# Reading mutations in a nanobody against PqqD

The target is coenzyme PQQ synthesis protein D (PqqD) from Methanobacterium: MNKIYDISSLVVADDVVSCNLDDEVAILNTQSGIYYGLDPIGAKIWNSLQKPCSISDLIELILEEYDVEEERFKTDLLDLVNDLKEKGLVKVNVSN

The starting nanobody, numbered sequentially rather than by an antibody scheme, is: QVQLVESGGGSVQAGGSLRLSCAASGYTSGIAVVGWFRQAPGKEREGVAALFIEAGATYYADSVKGRFTVSLDNAKNTVYLQMNSLKPEDTALYYCAAWLRPGGLGGLAEDEGYWGQGTQVTVSA

All structures and binding changes here are computed predictions, not experimental observations.

## 1. R101E/L108F/E110D

Is the R101E/L108F/E110D variant predicted to bind more tightly than the template, the best design so far?

Result: No, less tightly, so the starting nanobody remains the template. In CDR3, E101 gives up arginine's contact with target L21 and salt bridge to E24, which an acid may instead repel. The shorter D110 loses the bridge to target K87. F108 reaches more of the hydrophobic patch around target Y36 and L84, but extra contact need not mean better fit.

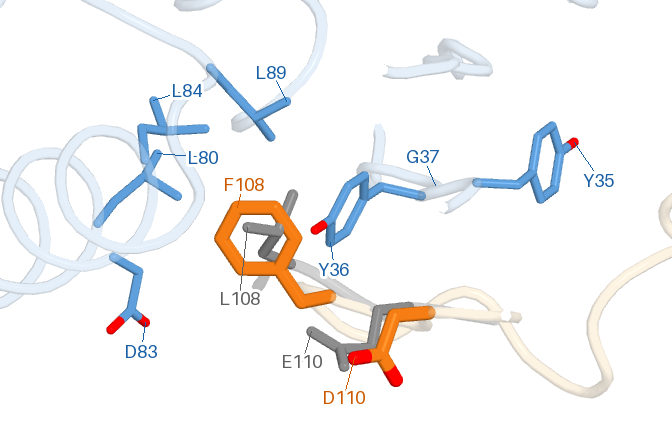
L108F and E110D near target Y36, L80 and L84, with old side chains gray, new ones orange and target residues blue. Only one of the repeated predictions is pictured each time, with dashes for its possible hydrogen bonds; some don't hold up in repeat predictions, and the text doesn't count them.

## 2. V33F/W99R/L100E

For predicted binding, is V33F/W99R/L100E an upgrade or a downgrade?

Result: A downgrade, with no reliable pose. In the template, CDR1's V33 rests against target Y35, while CDR3's L100 grazes it. Binder W99 covers target L28, G33 and Y35 and hydrogen-bonds to the G33 backbone. Charged arginine probably suits this largely nonpolar surface poorly.

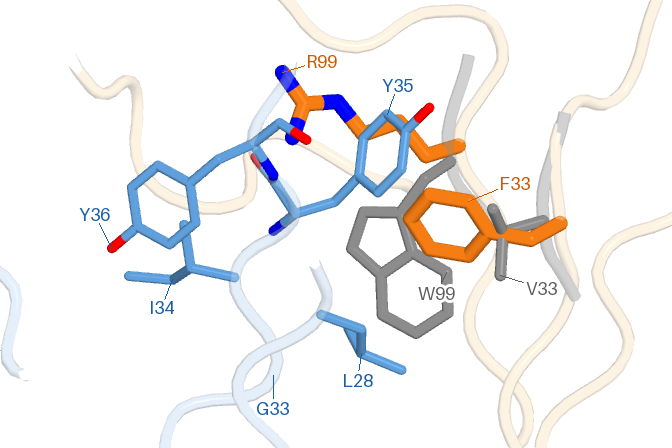
W99R and V33F near target L28, G33 and Y35, with the variant laid onto the earlier pose.

## 3. E54S/G107S

Does E54S/G107S make a better or a worse binder in the model?

Result: A worse binder, and its placement is uncertain. E54S removes a CDR2 acid near target D22, which looks helpful on paper. However, CDR3's G107 skirts target G37, L38 and D39, where the loop may need glycine's small size or flexibility.

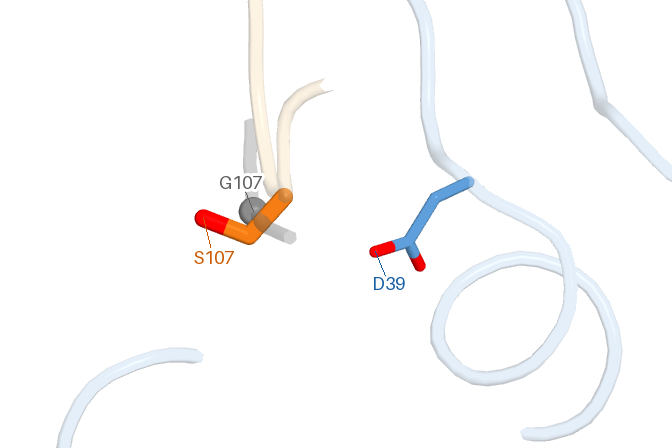
G107S beside target D39.

## 4. A50M/E110I

Is A50M/E110I expected to weaken or strengthen the nanobody's grip?

Result: It weakens it. M50 in CDR2 meets target L28, which alanine only brushed. I110 keeps contact with target Y36 but cannot form a salt bridge with K87. A nonpolar side chain may be out of place near that lysine, or methionine may crowd its surroundings.

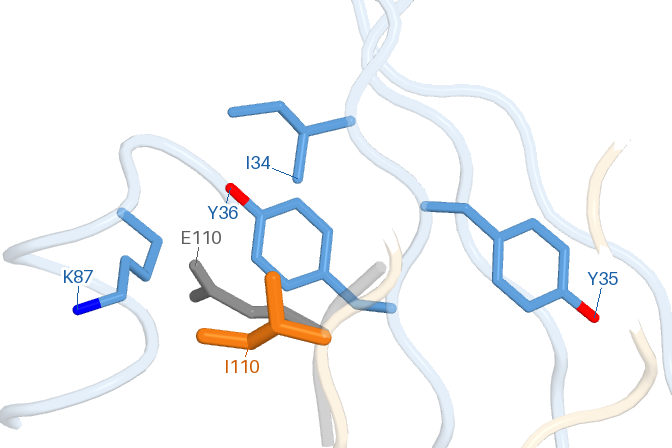
E110I near target Y36 and K87.

## 5. E54V/W99V

Does the model have E54V/W99V binding more tightly than the template?

Result: No, far less tightly, and without a dependable pose. V54 removes the like-charge pairing with target D22, but V99 has neither tryptophan's broad ring nor a side-chain hydrogen-bond donor for target G33. Being hydrophobic is probably not enough at position 99.

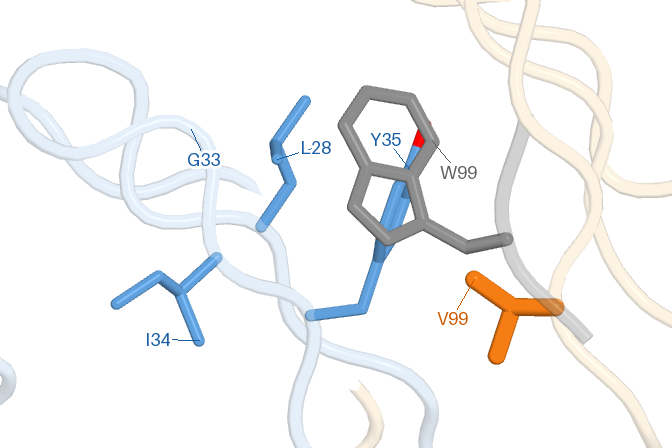
W99V near target L28, G33 and Y35.

## 6. F52L/Y59W/L100I

Is F52L/Y59W/L100I a predicted upgrade or downgrade?

Result: A downgrade. In CDR2, L52 retains contact with target V17, S18 and C19 but loses A26, suggesting that it fills this site less well than phenylalanine. W59 still meets target V17 and T30, and I100 remains marginal. The salt bridge from binder R101 to target E24 also disappears.

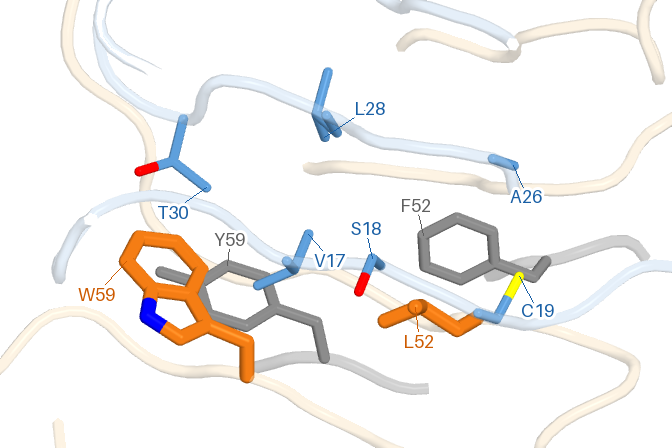
F52L and Y59W near target V17, C19, A26 and T30.

## 7. F52D/Y59F/G107L

Would F52D/Y59F/G107L be expected to give a better or a worse binder?

Result: A much worse binder, which the model cannot place reliably. D52 puts a charge where a ring lay against target V17, C19 and A26. F59 drops a hydroxyl, and L107 adds bulk where glycine ran beside target L38. The changes at 52 and 107 are the likelier culprits.

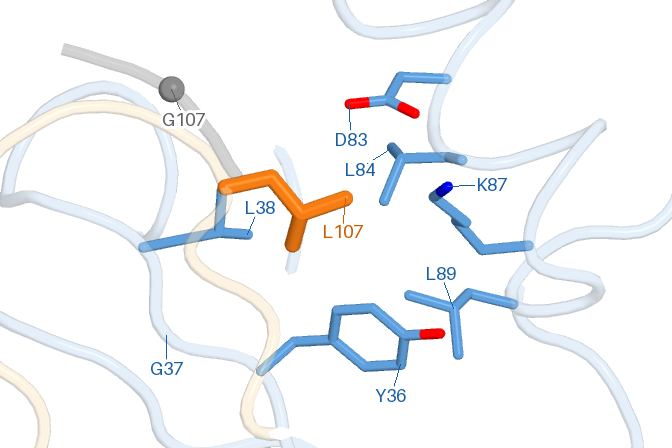
G107L near target Y36, G37 and L38.

## 8. A57K/W99Y/E112K

Does A57K/W99Y/E112K weaken or strengthen the computed grip?

Result: It strengthens it, and all three mutations enter the template. In CDR2, alanine scarcely reached target C19, whereas K57 lies against it and hydrogen-bonds to the S18 backbone. Y99 preserves tryptophan's contacts and its bond to target G33. In CDR3, K112 makes firmer contact with target I34. Both lysines may also complement this acidic target, though no mutation can be credited alone.

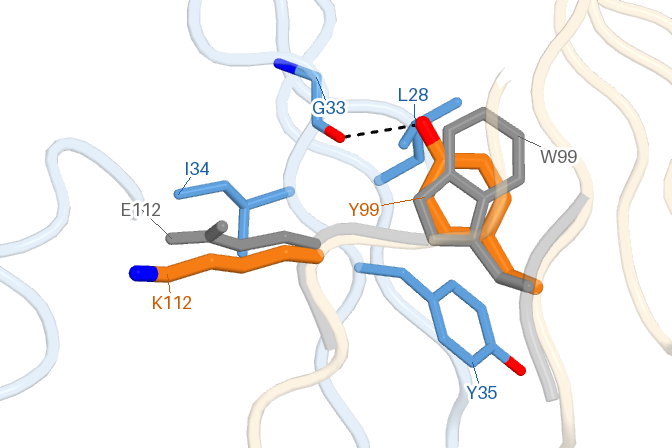
W99Y and E112K near target L28, G33, I34 and Y35.

## 9. F52Y/Y99P

Is F52Y/Y99P predicted to bind more tightly than this template?

Result: No, far less tightly, and no trustworthy pose emerges. P99 removes the ring covering target L28 and Y35, along with its hydrogen bond, and constrains the backbone. That could explain the loss by itself, leaving the effect of Y52's added hydroxyl unclear.

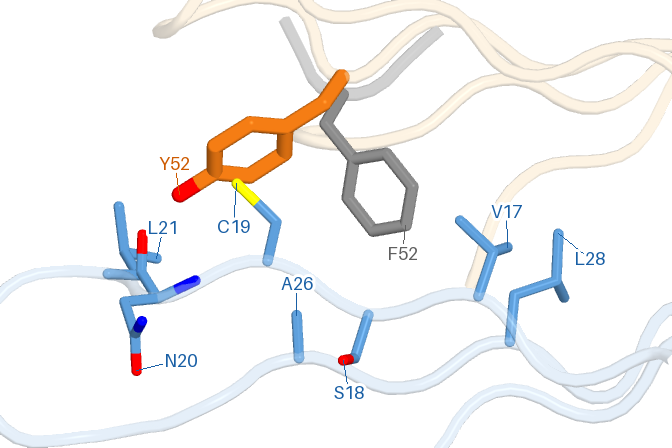
F52Y near target V17, C19 and A26, with the variant laid onto the earlier pose.

## 10. E110V/K112A

In the model, is E110V/K112A an upgrade or a downgrade?

Result: A downgrade. V110 still touches target Y36 but loses I34 and the salt bridge to K87. A112 also lets go of target I34 and only grazes G33. Shortening both side chains may leave this strand too thinly covered.

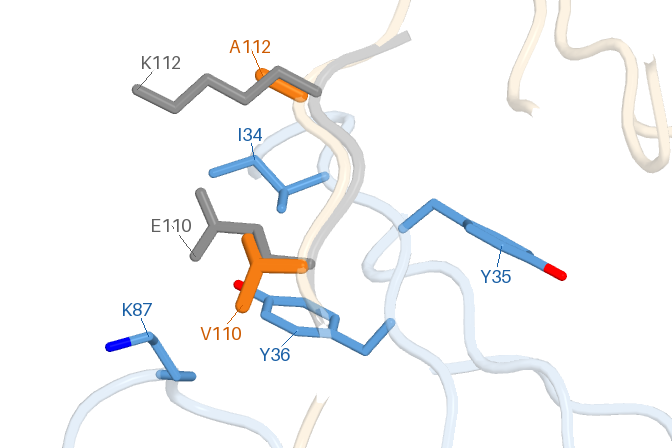
E110V and K112A near target I34, Y36 and K87.

## 11. Y59N/L105V

Does Y59N/L105V make a better or a worse predicted binder?

Result: Neither; it stays comparable, and the template is unchanged. N59 keeps target V17 but loses T30. In CDR3, L105 had no steady contact, and V105 only brushes target D39. The ring at 59 seems dispensable here.

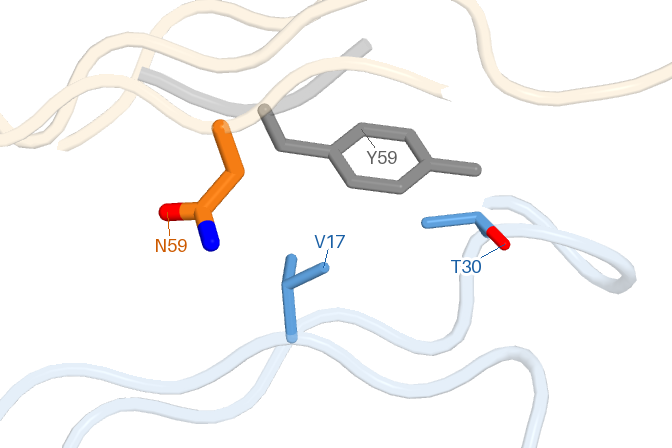
Y59N near target V17 and T30.

## 12. T28I/G106D/D111G

Should T28I/G106D/D111G weaken or strengthen the modelled grip?

Result: It strengthens it, and this variant becomes the template. CDR1's position 28 has no steady contact before or after. In CDR3, D106 brings a like charge near target D39, while G111 loses side-chain contact with target Y35 but keeps the backbone hydrogen bond. Binder E110 loses its bridge to target K87, and binder K112 leaves target I34.

These changes do not explain a gain. However, binder L105 now settles against target E24, G37 and L38, so the loop may have found a better fit.

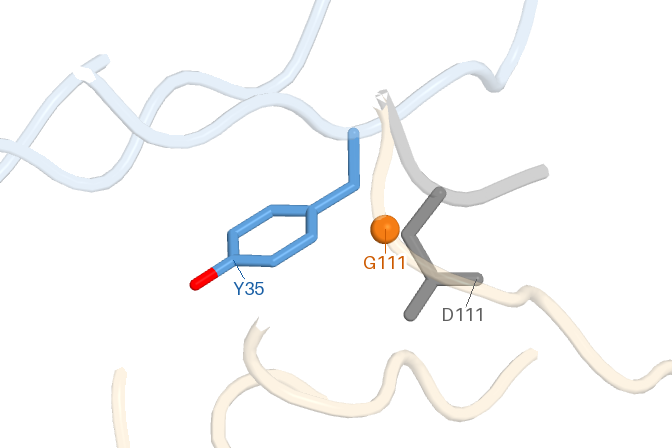
D111G beside target Y35.

## 13. F52M/D106E/G107N

Is F52M/D106E/G107N expected to bind more tightly than the template?

Result: No, less tightly. E106 eases the like-charge encounter with target D39, and N107 keeps glycine's backbone hydrogen bonds to that residue. But M52 loses target A26, as leucine did, and binder K57 slips off target C19. A flexible chain may substitute poorly for the flat ring at 52.

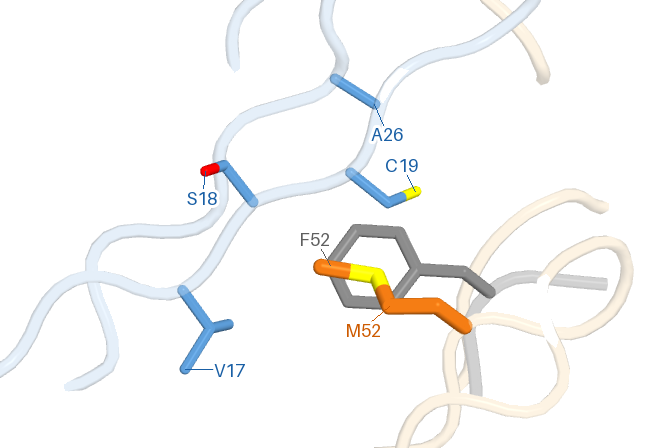
F52M near target V17, S18, C19 and A26.

## 14. F52R/L108F

For computed binding, is F52R/L108F an upgrade or a downgrade?

Result: A large downgrade, with the pose unresolved. R52 brings charge to the nonpolar site at target V17 and A26. F108 enlarges a leucine already nestled among target Y36, L38, L84 and L89. Either could disrupt the fit.

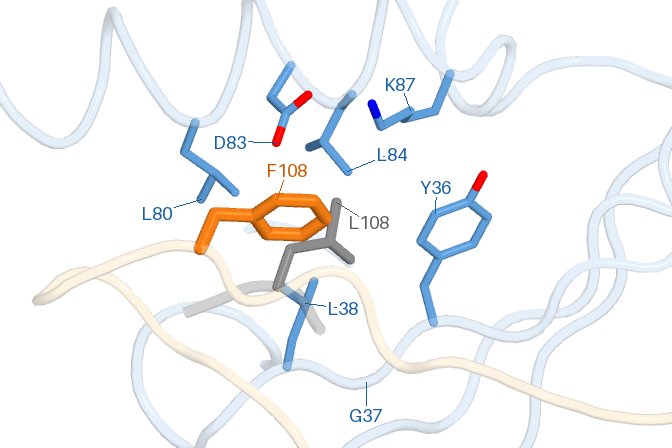
L108F near target Y36, L38, L80 and L84.

## 15. F52A/L108F/E110K

Does the model rate F52A/L108F/E110K a better or a worse binder?

Result: A much worse binder. A52 retains only target C19, probably leaving a gap. K110 keeps target I34 but loses Y36 and brings positive charge toward K87. F108 adds target L80 and D83, yet binder F37, K57 and Y99 all lose contacts elsewhere.

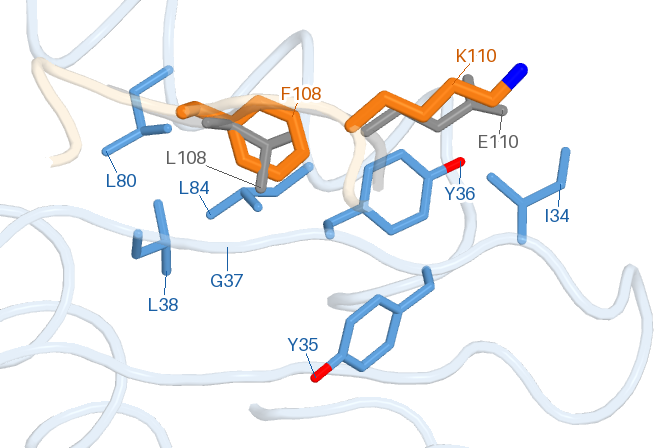
L108F and E110K near target I34, Y36, L38 and L84.

## 16. F52W/Y99D

Is F52W/Y99D predicted to weaken or strengthen the grip?

Result: It weakens it greatly. Despite its size, W52 loses target A26, so shape seems to matter more than bulk. D99 keeps only target Y35, giving up L28 and the hydrogen bond to G33. A short acid apparently cannot do an aromatic ring's work here.

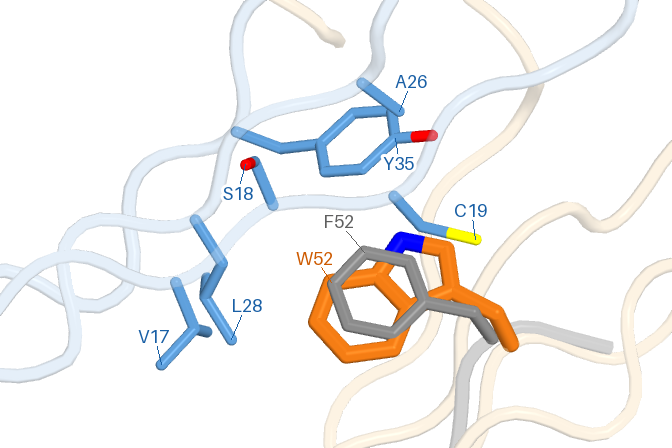
F52W near target V17, C19 and A26.

## 17. F52S/L105Y/L108F

Does F52S/L105Y/L108F bind more tightly than the template in the model?

Result: No, far less tightly, and its position on the target is uncertain. Small, polar S52 removes the ring beside target V17 and A26. Y105 and F108 enlarge two leucines that both lie against target L38. Underfilling one site while crowding another is a plausible explanation.

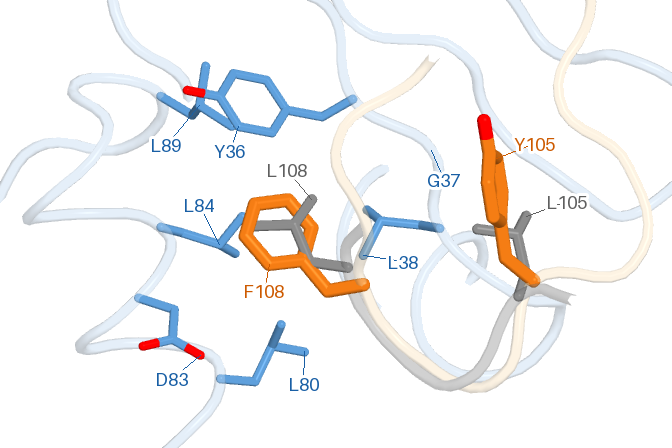
L108F and L105Y near target Y36, G37, L38 and L84.

## 18. R101P/A109T

Is R101P/A109T an expected upgrade or downgrade?

Result: An upgrade, and both mutations join the template. P101 only skims target Y35, surrendering arginine's contact with L21 and salt bridge to E24. T109 keeps alanine's backbone hydrogen bond to target G37. The contacts do not account for the gain; proline or the branched threonine may stiffen CDR3 in a useful shape.

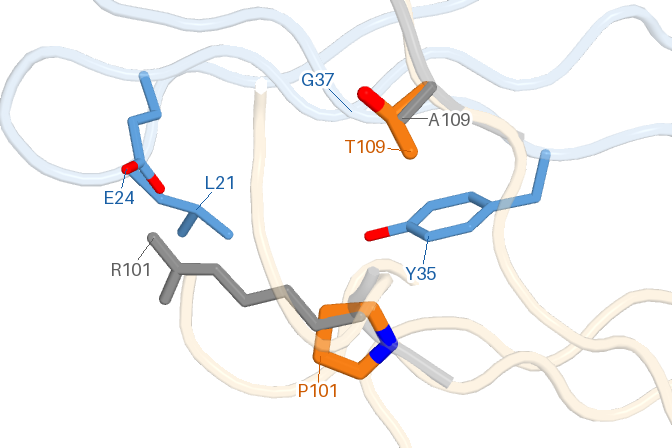
A109T and R101P near target L21, E24, Y35 and G37.

## 19. P102N/G107T/L108E

Would P102N/G107T/L108E give a better or a worse computed binder?

Result: A worse binder, so the template stands. In CDR3, N102 gains a hydrogen bond to the target Y35 backbone, but T107 loses the bonds to target D39. E108 leaves the patch formed by target Y36, L38, L84 and L89, probably because its charge resists burial. Binder L105 shifts toward that patch, suggesting a rearranged loop.

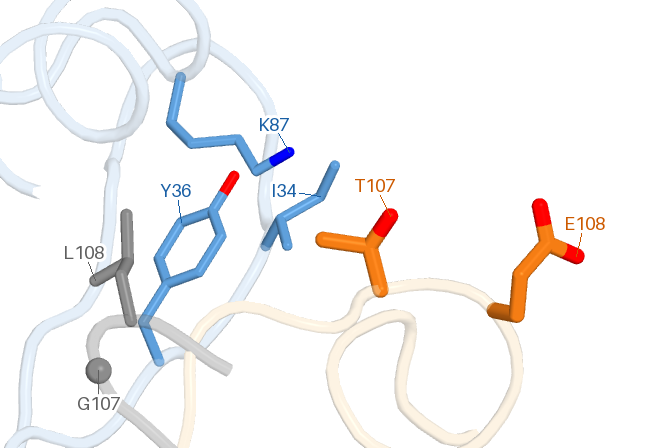
L108E and G107T with target I34, Y36 and K87, the old binder laid onto the new pose.

## The resulting design

The best design comes from variant 18 and carries T28I/A57K/W99Y/R101P/G106D/A109T/D111G/E112K. It is predicted to bind far better than the starting nanobody, with a confidently modelled interface.

Its sequence is: QVQLVESGGGSVQAGGSLRLSCAASGYISGIAVVGWFRQAPGKEREGVAALFIEAGKTYYADSVKGRFTVSLDNAKNTVYLQMNSLKPEDTALYYCAAYLPPGGLDGLTEGKGYWGQGTQVTVSA

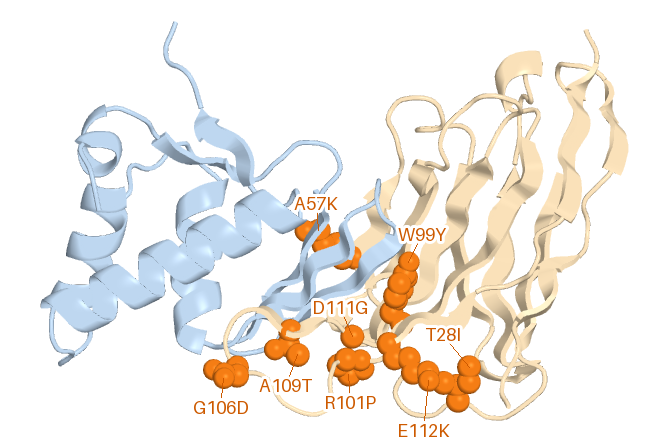
The final complex, with the target pale blue, the binder pale orange and side chains that differ from the start shown as orange spheres.

## What this target wants

The predictions favor three nonpolar anchors, although every variant changes several positions, so individual preferences remain inferences. Binder position 52 suits phenylalanine, spanning target V17, S18, C19 and A26. Position 99 suits tyrosine or tryptophan, covering target L28 and Y35 while hydrogen-bonding to G33. Position 108 suits leucine, seated among target Y36, L38, L84 and L89.

Backbone hydrogen bonds align the binder around these anchors: binder G107, T109 and G111 pair with target D39, G37 and Y35, and framework G47 pairs with target T30. Binder K57 adds a side-chain bond to the target S18 backbone, and L105 adds contact around target L38. Glutamate remains the favored residue at binder position 110, although the best design does without its salt bridge to target K87 and the one from 101 to target E24.

The predictions argue against charged or small residues at the anchors, extra bulk at 108, and replacing glycine at 107. They favor keeping those fits and the CDR3 backbone pairing over simply adding contacts or salt bridges.